# Side-chain swaps in a minibinder against a Trichomonas vaginalis protein

The target is a DUF4833 domain-containing protein from Trichomonas vaginalis.

Target sequence: MTQEKVSYELFRFTKSENKNYVVYEVVMKKDDPTKMDTVHGYWVLGQTDGSIEELNWFEKKFGYGIQIDKVEEDKITFHCVAIKYFVLICEKAGDKYQCRTEIDGVQAYISSIYIDVTTVILIKPVIHSITVTGHAVDDGREVKQVIVPNKK

Starting minibinder sequence: QDRISEAEYRARNRALEAEERRLIDEILREKAAGDDDPSEVSRADVSLLVIFAAQKQLRELYKQQLRELARQ

Predicted structure:
């Protein structure tokens, strides 16, 4: 146990043809690192050197930011502002902190959200699908859900 | 030769960022005009995610180019 900021990675938000990605982590309370404080997202700049960068204001509000829905003694309920569909519950599962959500009708610990996209410079991207991947709570098998965003 | 000045490169990159911002603003206007259904994944919302990631990628490439210009 460290005497500084303690946090644990929960899952990643990635996309095709882009090496920069967002990591979501649970941040533990400074005065009691056995208790969760908040969930926090940040860039990993894989395009260049893997350095870390905070989300800016627009990214938080309209993109990769999160909204905390409820904080309880042993779990944090939240969602990504851009994907309200997936309500996420951060909790301790064994020795790890993980985010539980429903993936393809199965309660699972999410590991990644991946956007399959074709991007053309200065044109609205062509989004093919979003894949949510995790591992089932009951037996640990990999589960995936592929979502095609609405036309509107 | 084929090289451009740092000032010229900065100007070109600012123009690209401005164009990207116009695209974001267009999507935000469309999003504000639409009916948001929280039980579905919105194409506009996902488009913003993709555009923000593209902005990051362009900015990182720009920083790499500036470092290359500065080493000369």
């Amino acid at each position: 146990m460290t005497q500084e900021k303690v946090s644990y990675e929960l899952f990643r938000f990635t996309k095709s043809e882009n090496k920069n990605y967002v990591v979501y982590e649970v941040v533990m309370k400074k005065d009691d690192p056995t208790k969760m404080d908040t969930v926090h997202g940040y860039w990993v700049l894989g395009q260049t050197d893997g350095s870390i960068e905070e989300l800016n204001w627009f990214e938080k509000k309209f993109g990769y930011g999160i909204q905390i829905d409820k904080v309880e003694e042993d779990k944090i309920t939240f969602h990504c502002v851009a994907i309200k569909y997936f309500v996420l519950i951060c909790e301790k599962a064994g020795d790890k902190y993980q985010c539980r959500t429903e993936i393809d009708g199965v309660q699972a610990y999410i590991s990644s959200i991946y956007i399959d996209v074709t991007t053309v410079i200065l044109i609205k991207p062509v989004i093919h699908s979003i894949t949510v991947t995790g591992h089932a709570v009951d037996d640990g098998r990999e589960v995936k859900q592929v979502i095609v965003p609405n036309k509107k | 030769q084929d090289r451009i000045s740092e000032a010229e490169y900065r100007a070109r990159n600012r123009a690209l960022e401005a164009e990207e911002r116009r695209l974001i603003d267009e999507i935000l206007r469309e999003k504000a005009a639409g009916d948001d259904d929280p039980s579905e994944v919105s194409r506009a919302d996902v488009s913003l995610l993709v555009i923000f990631a593209a902005q990051k990628q362009l900015r990182e490439l720009y920083k790499q180019q500036l470092r290359e210009l500065a080493r000369q």

All structures and binding effects described here are computed predictions, not measurements.

## Step 1: Lys56His

Next to the parent sequence, here the starting design, the Lys56His variant is predicted to bind worse. In binder helix 2, Lys56 lies against target Trp43 and Leu45 and forms salt bridges with target Glu53 and Glu59. Histidine reaches the same glutamates through hydrogen bonds, but it is mostly uncharged and probably suits this acidic patch less well. Lysine stays.

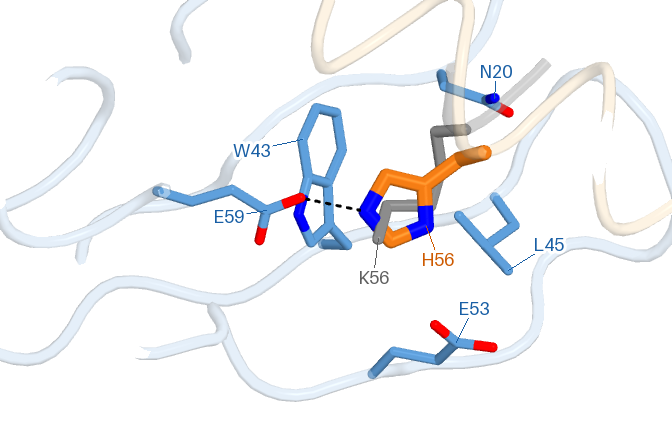
Lys56His, with the old side chain gray, the new one orange, and target Asn20, Trp43, Leu45, Glu53 and Glu59 blue. Dashes in these pictures mark polar contacts in a single prediction; a bond that most other predictions lack is treated as absent in the text.

## Step 2: Leu61Phe

Leu61Phe is predicted to be neutral for binding. Leu61, in binder helix 2, only grazes target Gln47, and phenylalanine finds no lasting partner. The larger ring apparently has little to work with here and is not kept.

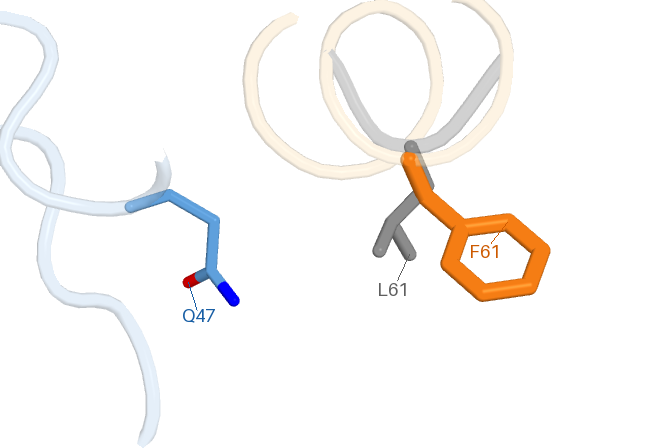
Leu61Phe shown with target Gln47.

## Step 3: Asp35Glu/Glu60Gln

The model classes Asp35Glu/Glu60Gln as affinity-enhancing. Binder loop position 35 has no stable target contact before or after. In helix 2, Glu60 hydrogen-bonds to target Thr48 but sits near the like charge of target Glu53. Glutamine keeps that bond, sheds the charge and also bonds to target Asn20. This plausibly explains the gain, although neither swap is tested alone. Both enter the parent sequence.

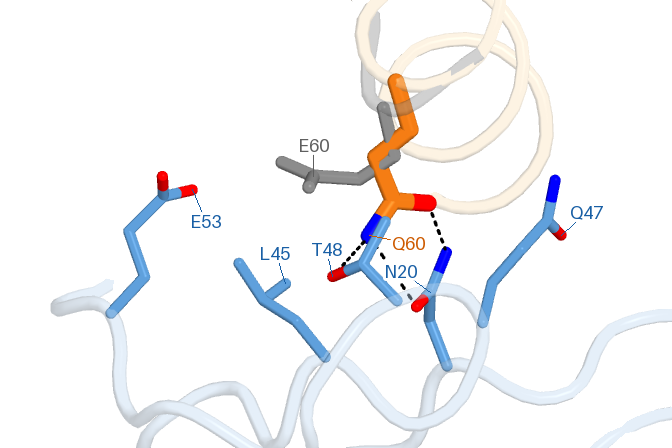
Glu60Gln among target Asn20, Leu45, Gln47, Thr48 and Glu53.

## Step 4: Asp36Glu/Phe52Ile

In the prediction, Asp36Glu/Phe52Ile seems to leave affinity intact. Either acid at binder loop position 36 merely brushes target Lys84. At position 52 in helix 2, isoleucine still meets target Phe58 and Glu59 but trades Phe62 and Gly63 for Trp43 and Tyr64, perhaps an even exchange. Neither swap is kept.

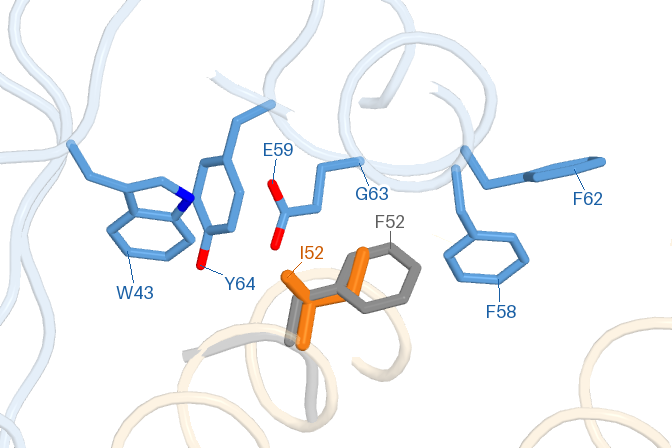
Phe52Ile with target Trp43, Phe58, Glu59, Phe62, Gly63 and Tyr64.

## Step 5: Leu49Trp

The Leu49Trp variant is expected to bind far worse than the parent sequence. Leu49, in binder helix 2, nestles among target Phe13, Gly63, Tyr64, Ala82 and Ile115, and its backbone hydrogen-bonds to Tyr64. Tryptophan retains most of this but loses Ala82, while binder Val50 and Phe52 also give up some packing. The pocket is probably too small for the bulky ring, and leucine stays.

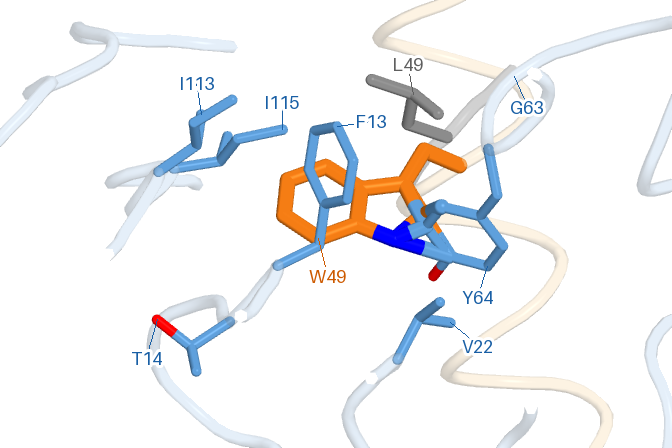
Leu49Trp surrounded by target residues including Phe13, Gly63, Tyr64 and Ile115.

## Step 6: Leu28Ile/Val50Ile

Leu28Ile/Val50Ile is computed to be unfavorable for binding. Position 28 in binder helix 1 rests on target Phe62 with either side chain. In helix 2, position 50 keeps target Ile115, Val117 and Pro125 but exchanges Ile127 for Lys15. Both swaps preserve hydrophobicity, which suggests a problem of shape, though this step cannot locate it. The pair is dropped.

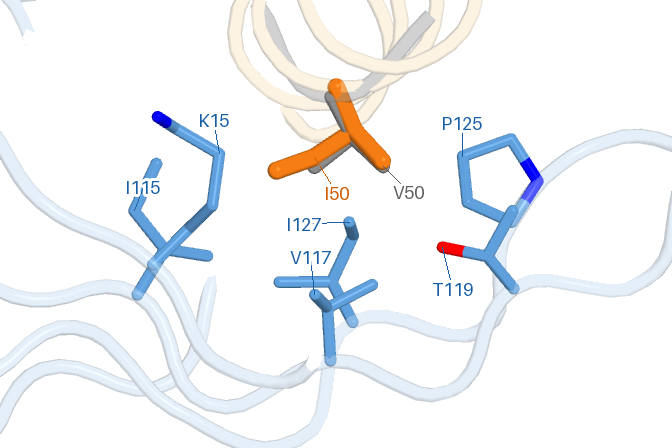
Val50Ile beside target Lys15, Ile115, Val117, Thr119, Pro125 and Ile127.

## Step 7: Glu26Tyr

Glu26Tyr is modelled as affinity-lowering. Glu26, in binder helix 1, forms a salt bridge with target Lys124, whereas tyrosine hardly reaches that lysine. Losing the charge pair may contribute, but the bridge also vanishes in step 2 without a predicted penalty, so the explanation is incomplete. Glutamate remains.

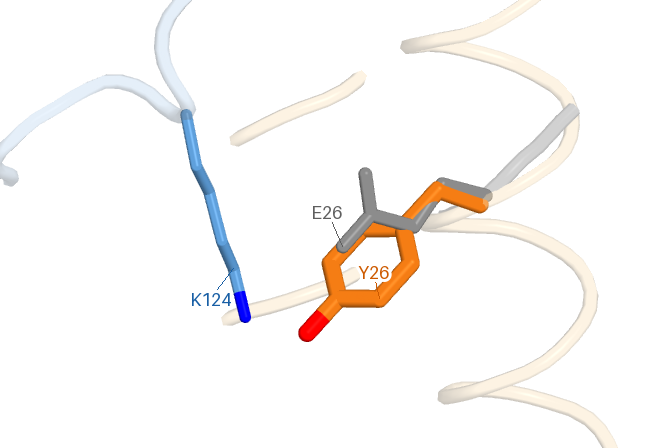
Glu26Tyr shown with target Lys124.

## Step 8: Phe52Ile

On its own, Phe52Ile appears to leave predicted affinity unchanged. As in step 4, the binder side chain shifts from target Phe62 and Gly63 toward Trp43 and Tyr64. This aromatic patch seems able to accept either a ring or a branched aliphatic group. With nothing gained, the parent sequence keeps phenylalanine.

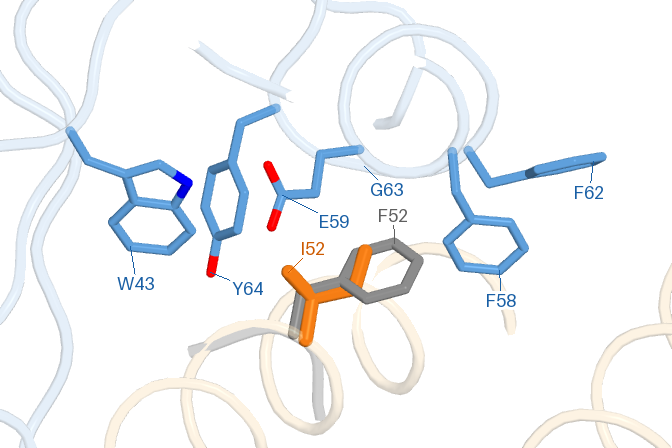
Phe52Ile against target Trp43, Phe58, Glu59, Phe62, Gly63 and Tyr64.

## Step 9: Lys56Pro

Compared with the parent sequence, the Lys56Pro variant is predicted to bind far worse. Binder Lys56 pairs with target Glu53 and Glu59, but the proline variant cannot be placed reliably, so its contacts are unknown. Proline lacks both the positive charge and the backbone NH that a helix needs, and it may distort helix 2. The swap is discarded.

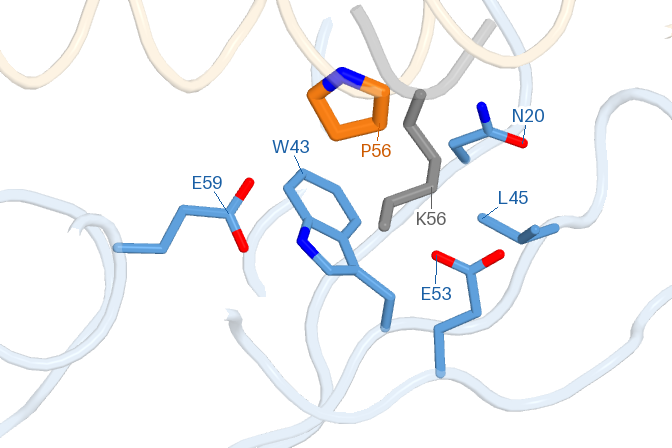
Lys56Pro with target Asn20, Trp43, Leu45, Glu53 and Glu59.

## Step 10: Val50Ile

Val50Ile alone is unfavorable for predicted binding, so it could account for step 6. Binder position 50 again gains target Lys15 and loses Ile127. The Ile127 contact also disappears in neutral variants, so a likelier cause is that the extra carbon fits awkwardly against target Ile115, Val117 and Pro125. Valine stays.

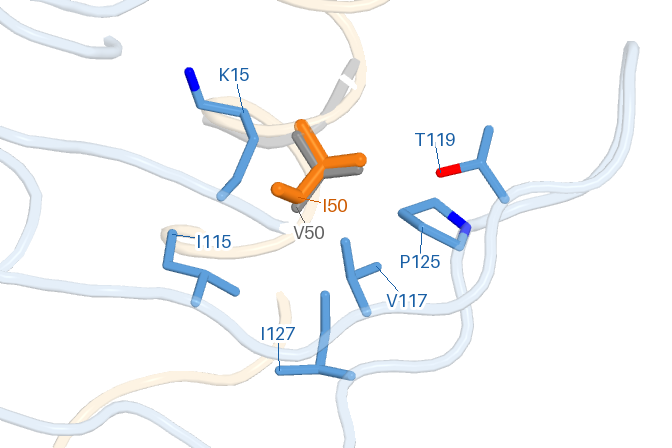
Val50Ile among target Lys15, Ile115, Val117, Thr119, Pro125 and Ile127.

## Step 11: Gln57His

The prediction marks Gln57His as affinity-lowering. Gln57, in binder helix 2, touches target Asn18 and hydrogen-bonds to target Gln47. Histidine only leans on Gln47, and binder Gln60 loses its bond to target Asn20 as well. The flexible amide probably serves this polar loop region better than a rigid ring, and it is retained.

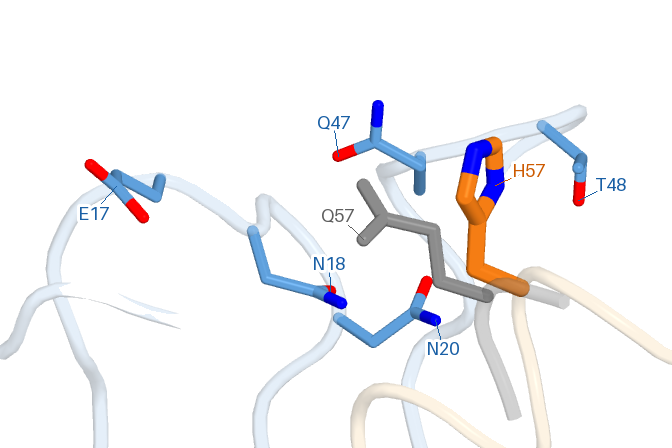
Gln57His near target Glu17, Asn18, Asn20, Gln47 and Thr48.

## Step 12: Ala53Tyr

Ala53Tyr seems to diminish modelled affinity sharply. Ala53, in binder helix 2, sits against target Lys15 and Trp43, with a backbone hydrogen bond to target Asn18. Tyrosine reaches further, touching target Thr14, Tyr21 and Tyr64 and bonding to the backbone of Phe13 and Asn20. However, the Asn18 bond is lost, and binder Val46 parts from target Ile115. The added contacts probably reflect crowding, and alanine stays.

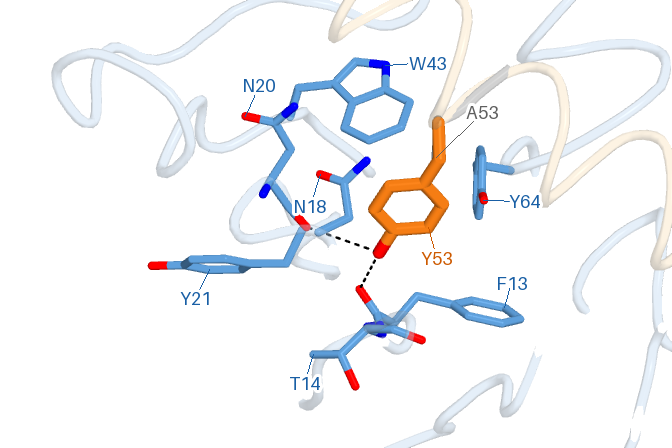
Ala53Tyr amid target Phe13, Thr14, Asn18, Asn20, Tyr21, Trp43 and Tyr64.

## Step 13: Ser42Val

The Ser42Val variant is expected to bind about as well as the parent sequence. In the binder loop, Ser42 skims target Pro149 and Asn150, while valine settles on target Tyr85. Nearby binder residues gain hydrogen bonds, but packing on target Ile115 and Ile147 is reduced. These changes may cancel, and serine is kept.

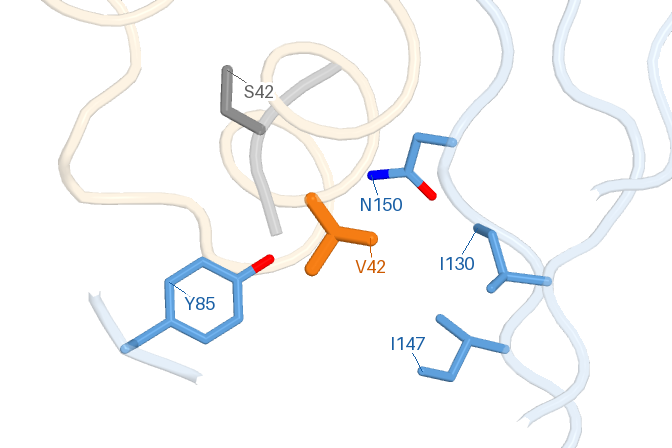
Ser42Val with target Tyr85, Ile130, Ile147 and Asn150.

## Step 14: Pro38Lys

Pro38Lys is predicted to be unfavorable for binding. Pro38, in the binder loop, lightly touches target Lys84 and Tyr85, and its replacement lies against Lys84. Bringing positive charges together or loosening the loop could be costly, though the contacts do not settle which matters. Proline remains.

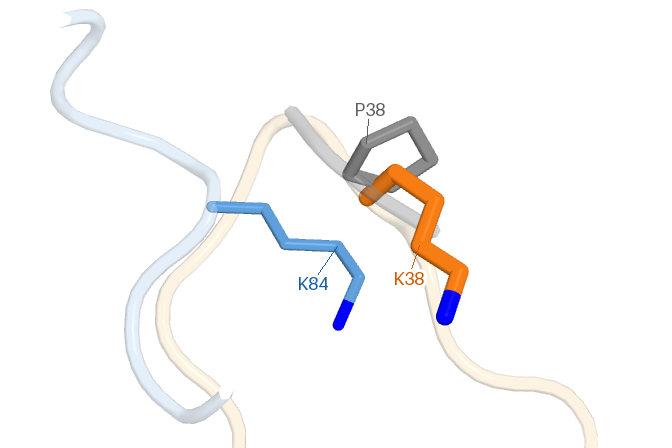
Pro38Lys beside target Lys84.

## Step 15: Leu49Glu

Leu49Glu is modelled as strongly affinity-lowering. Glutamate at binder position 49 keeps most of leucine's neighbors and the backbone bond to target Tyr64, but loses target Ile115. Binder helix 1 also shifts its contacts. The likely cost is burying a charge in a largely nonpolar pocket with no positive partner, and the swap is rejected.

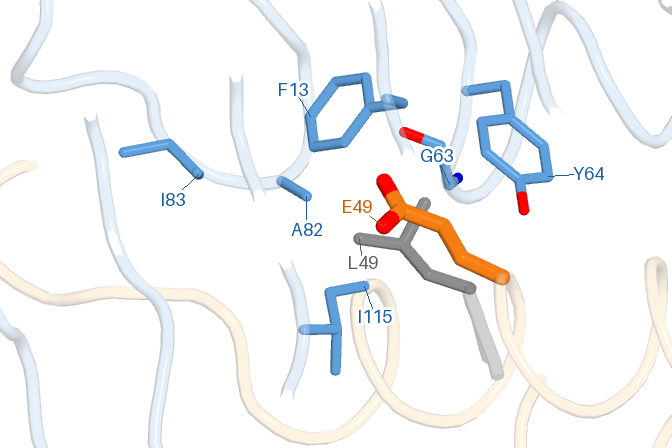
Leu49Glu among target Phe13, Gly63, Tyr64, Ala82, Ile83 and Ile115.

## Step 16: Asp45Phe

Asp45Phe seems to enhance computed affinity. Early in binder helix 2, Asp45 touches only target Ala82, while phenylalanine also reaches target Phe62 and Val81. Elsewhere, binder Ile24 meets Phe62, and binder Pro38 gains a backbone hydrogen bond with target Tyr85. The benefit could come from new packing or from removing a charge beside nonpolar residues. Phe45 joins the parent sequence.

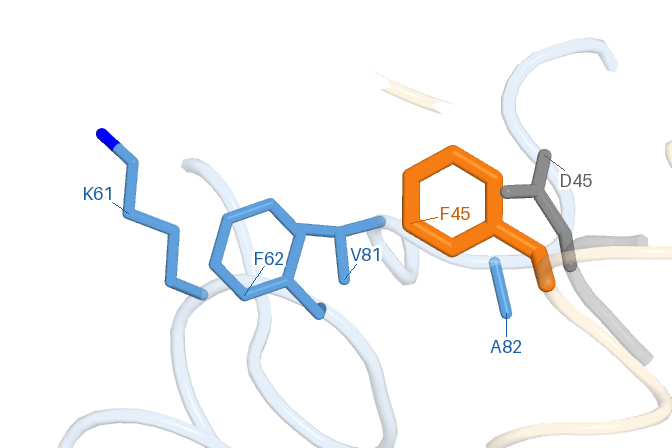
Asp45Phe with target Lys61, Phe62, Val81 and Ala82.

## Step 17: Val46Leu

Next to the updated parent sequence, the Val46Leu variant is predicted to bind about equally well. Val46, in binder helix 2, contacts target Ile115, Ile127 and Ile130, and leucine retains Ile127 and Ile130. This hydrophobic surface apparently tolerates a somewhat longer side chain without rewarding it, so valine stays.

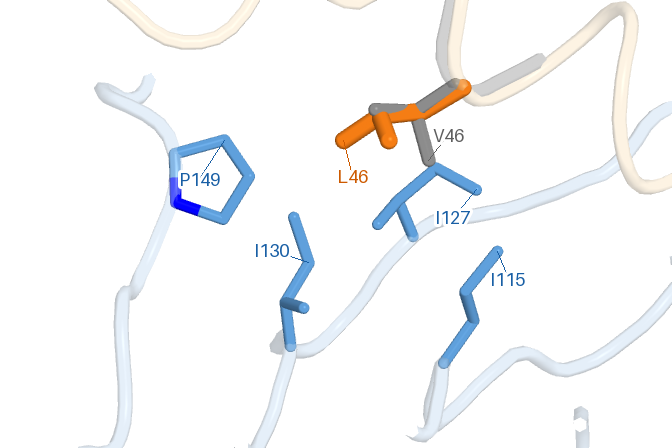
Val46Leu against target Ile115, Ile127, Ile130 and Pro149.

## Step 18: Phe45Ser

Phe45Ser is computed to be favorable for binding. Serine gives up the ring's contacts with target Phe62 and Val81 and keeps Ala82, while binder Arg12 gains contact with target Leu122. Aromatic packing therefore seems unnecessary for the gain in step 16, and removing aspartate's charge better fits both results. The contacts do not explain why serine surpasses phenylalanine. Ser45 is carried forward.

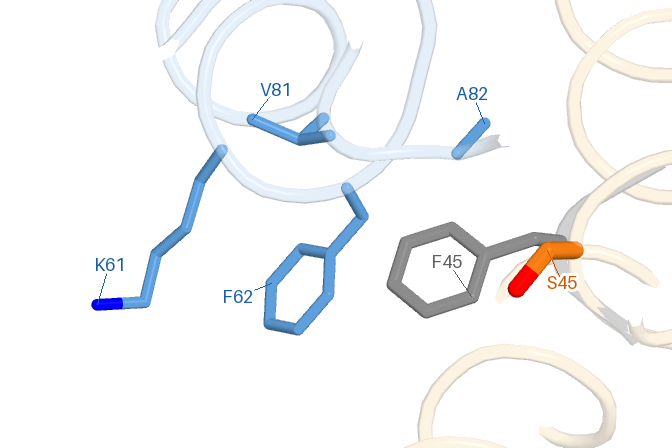
Phe45Ser with target Lys61, Phe62, Val81 and Ala82.

## Step 19: Arg43Leu

The model classes Arg43Leu as affinity-preserving. At the start of binder helix 2, Arg43 hydrogen-bonds to the backbone of target Ile127, Pro149 and Asn150. Leucine instead rests against target Ile127, Pro149 and Lys151, while its backbone still bonds to Asn150. Packing may make up for the lost polar bonds, but the swap is not adopted.

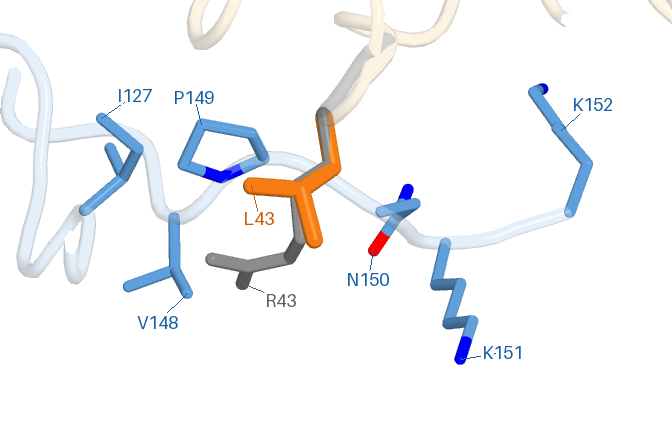
Arg43Leu beside target Ile127 and the stretch from Val148 to Lys152.

## The final design and what the target favors

The best design comes from step 18 and carries Asp35Glu/Asp45Ser/Glu60Gln. It is predicted to bind far better than the starting design, and its interface is modelled with confidence.

Final sequence: QDRISEAEYRARNRALEAEERRLIDEILREKAAGEDDPSEVSRASVSLLVIFAAQKQLRQLYKQQLRELARQ

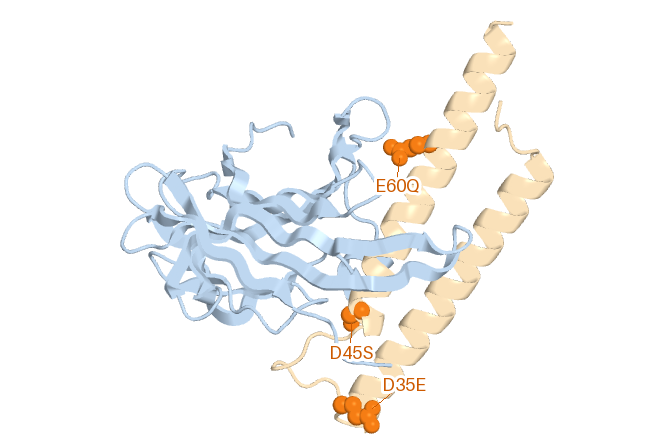
The final complex, with the target pale blue, the binder pale orange and the side chains changed by Asp35Glu/Asp45Ser/Glu60Gln as orange spheres.

The predictions favor an interface carried by binder helix 2, with closely fitted nonpolar side chains at its center: leucine at 49 in the pocket by target Phe13 and Tyr64, valine at 50 against target Val117 and Pro125, and a small alanine at 53 beside target Trp43. Binder positions 46 and 52 accept the hydrophobic alternatives tried, and positions 42, 43 and 61 also show some tolerance.

Around this center, the predictions favor a positive lysine at binder position 56 facing target Glu53, and hydrogen-bonding glutamines at 57 and probably 60, the latter tested only alongside Asp35Glu. Binder position 45 does better uncharged, with serine the best residue tried, while Glu26 and Pro38 are worth retaining. The changes to avoid most, given their large predicted losses, are a bulky ring at binder position 49 or 53, a negative charge at 49 and proline at 56.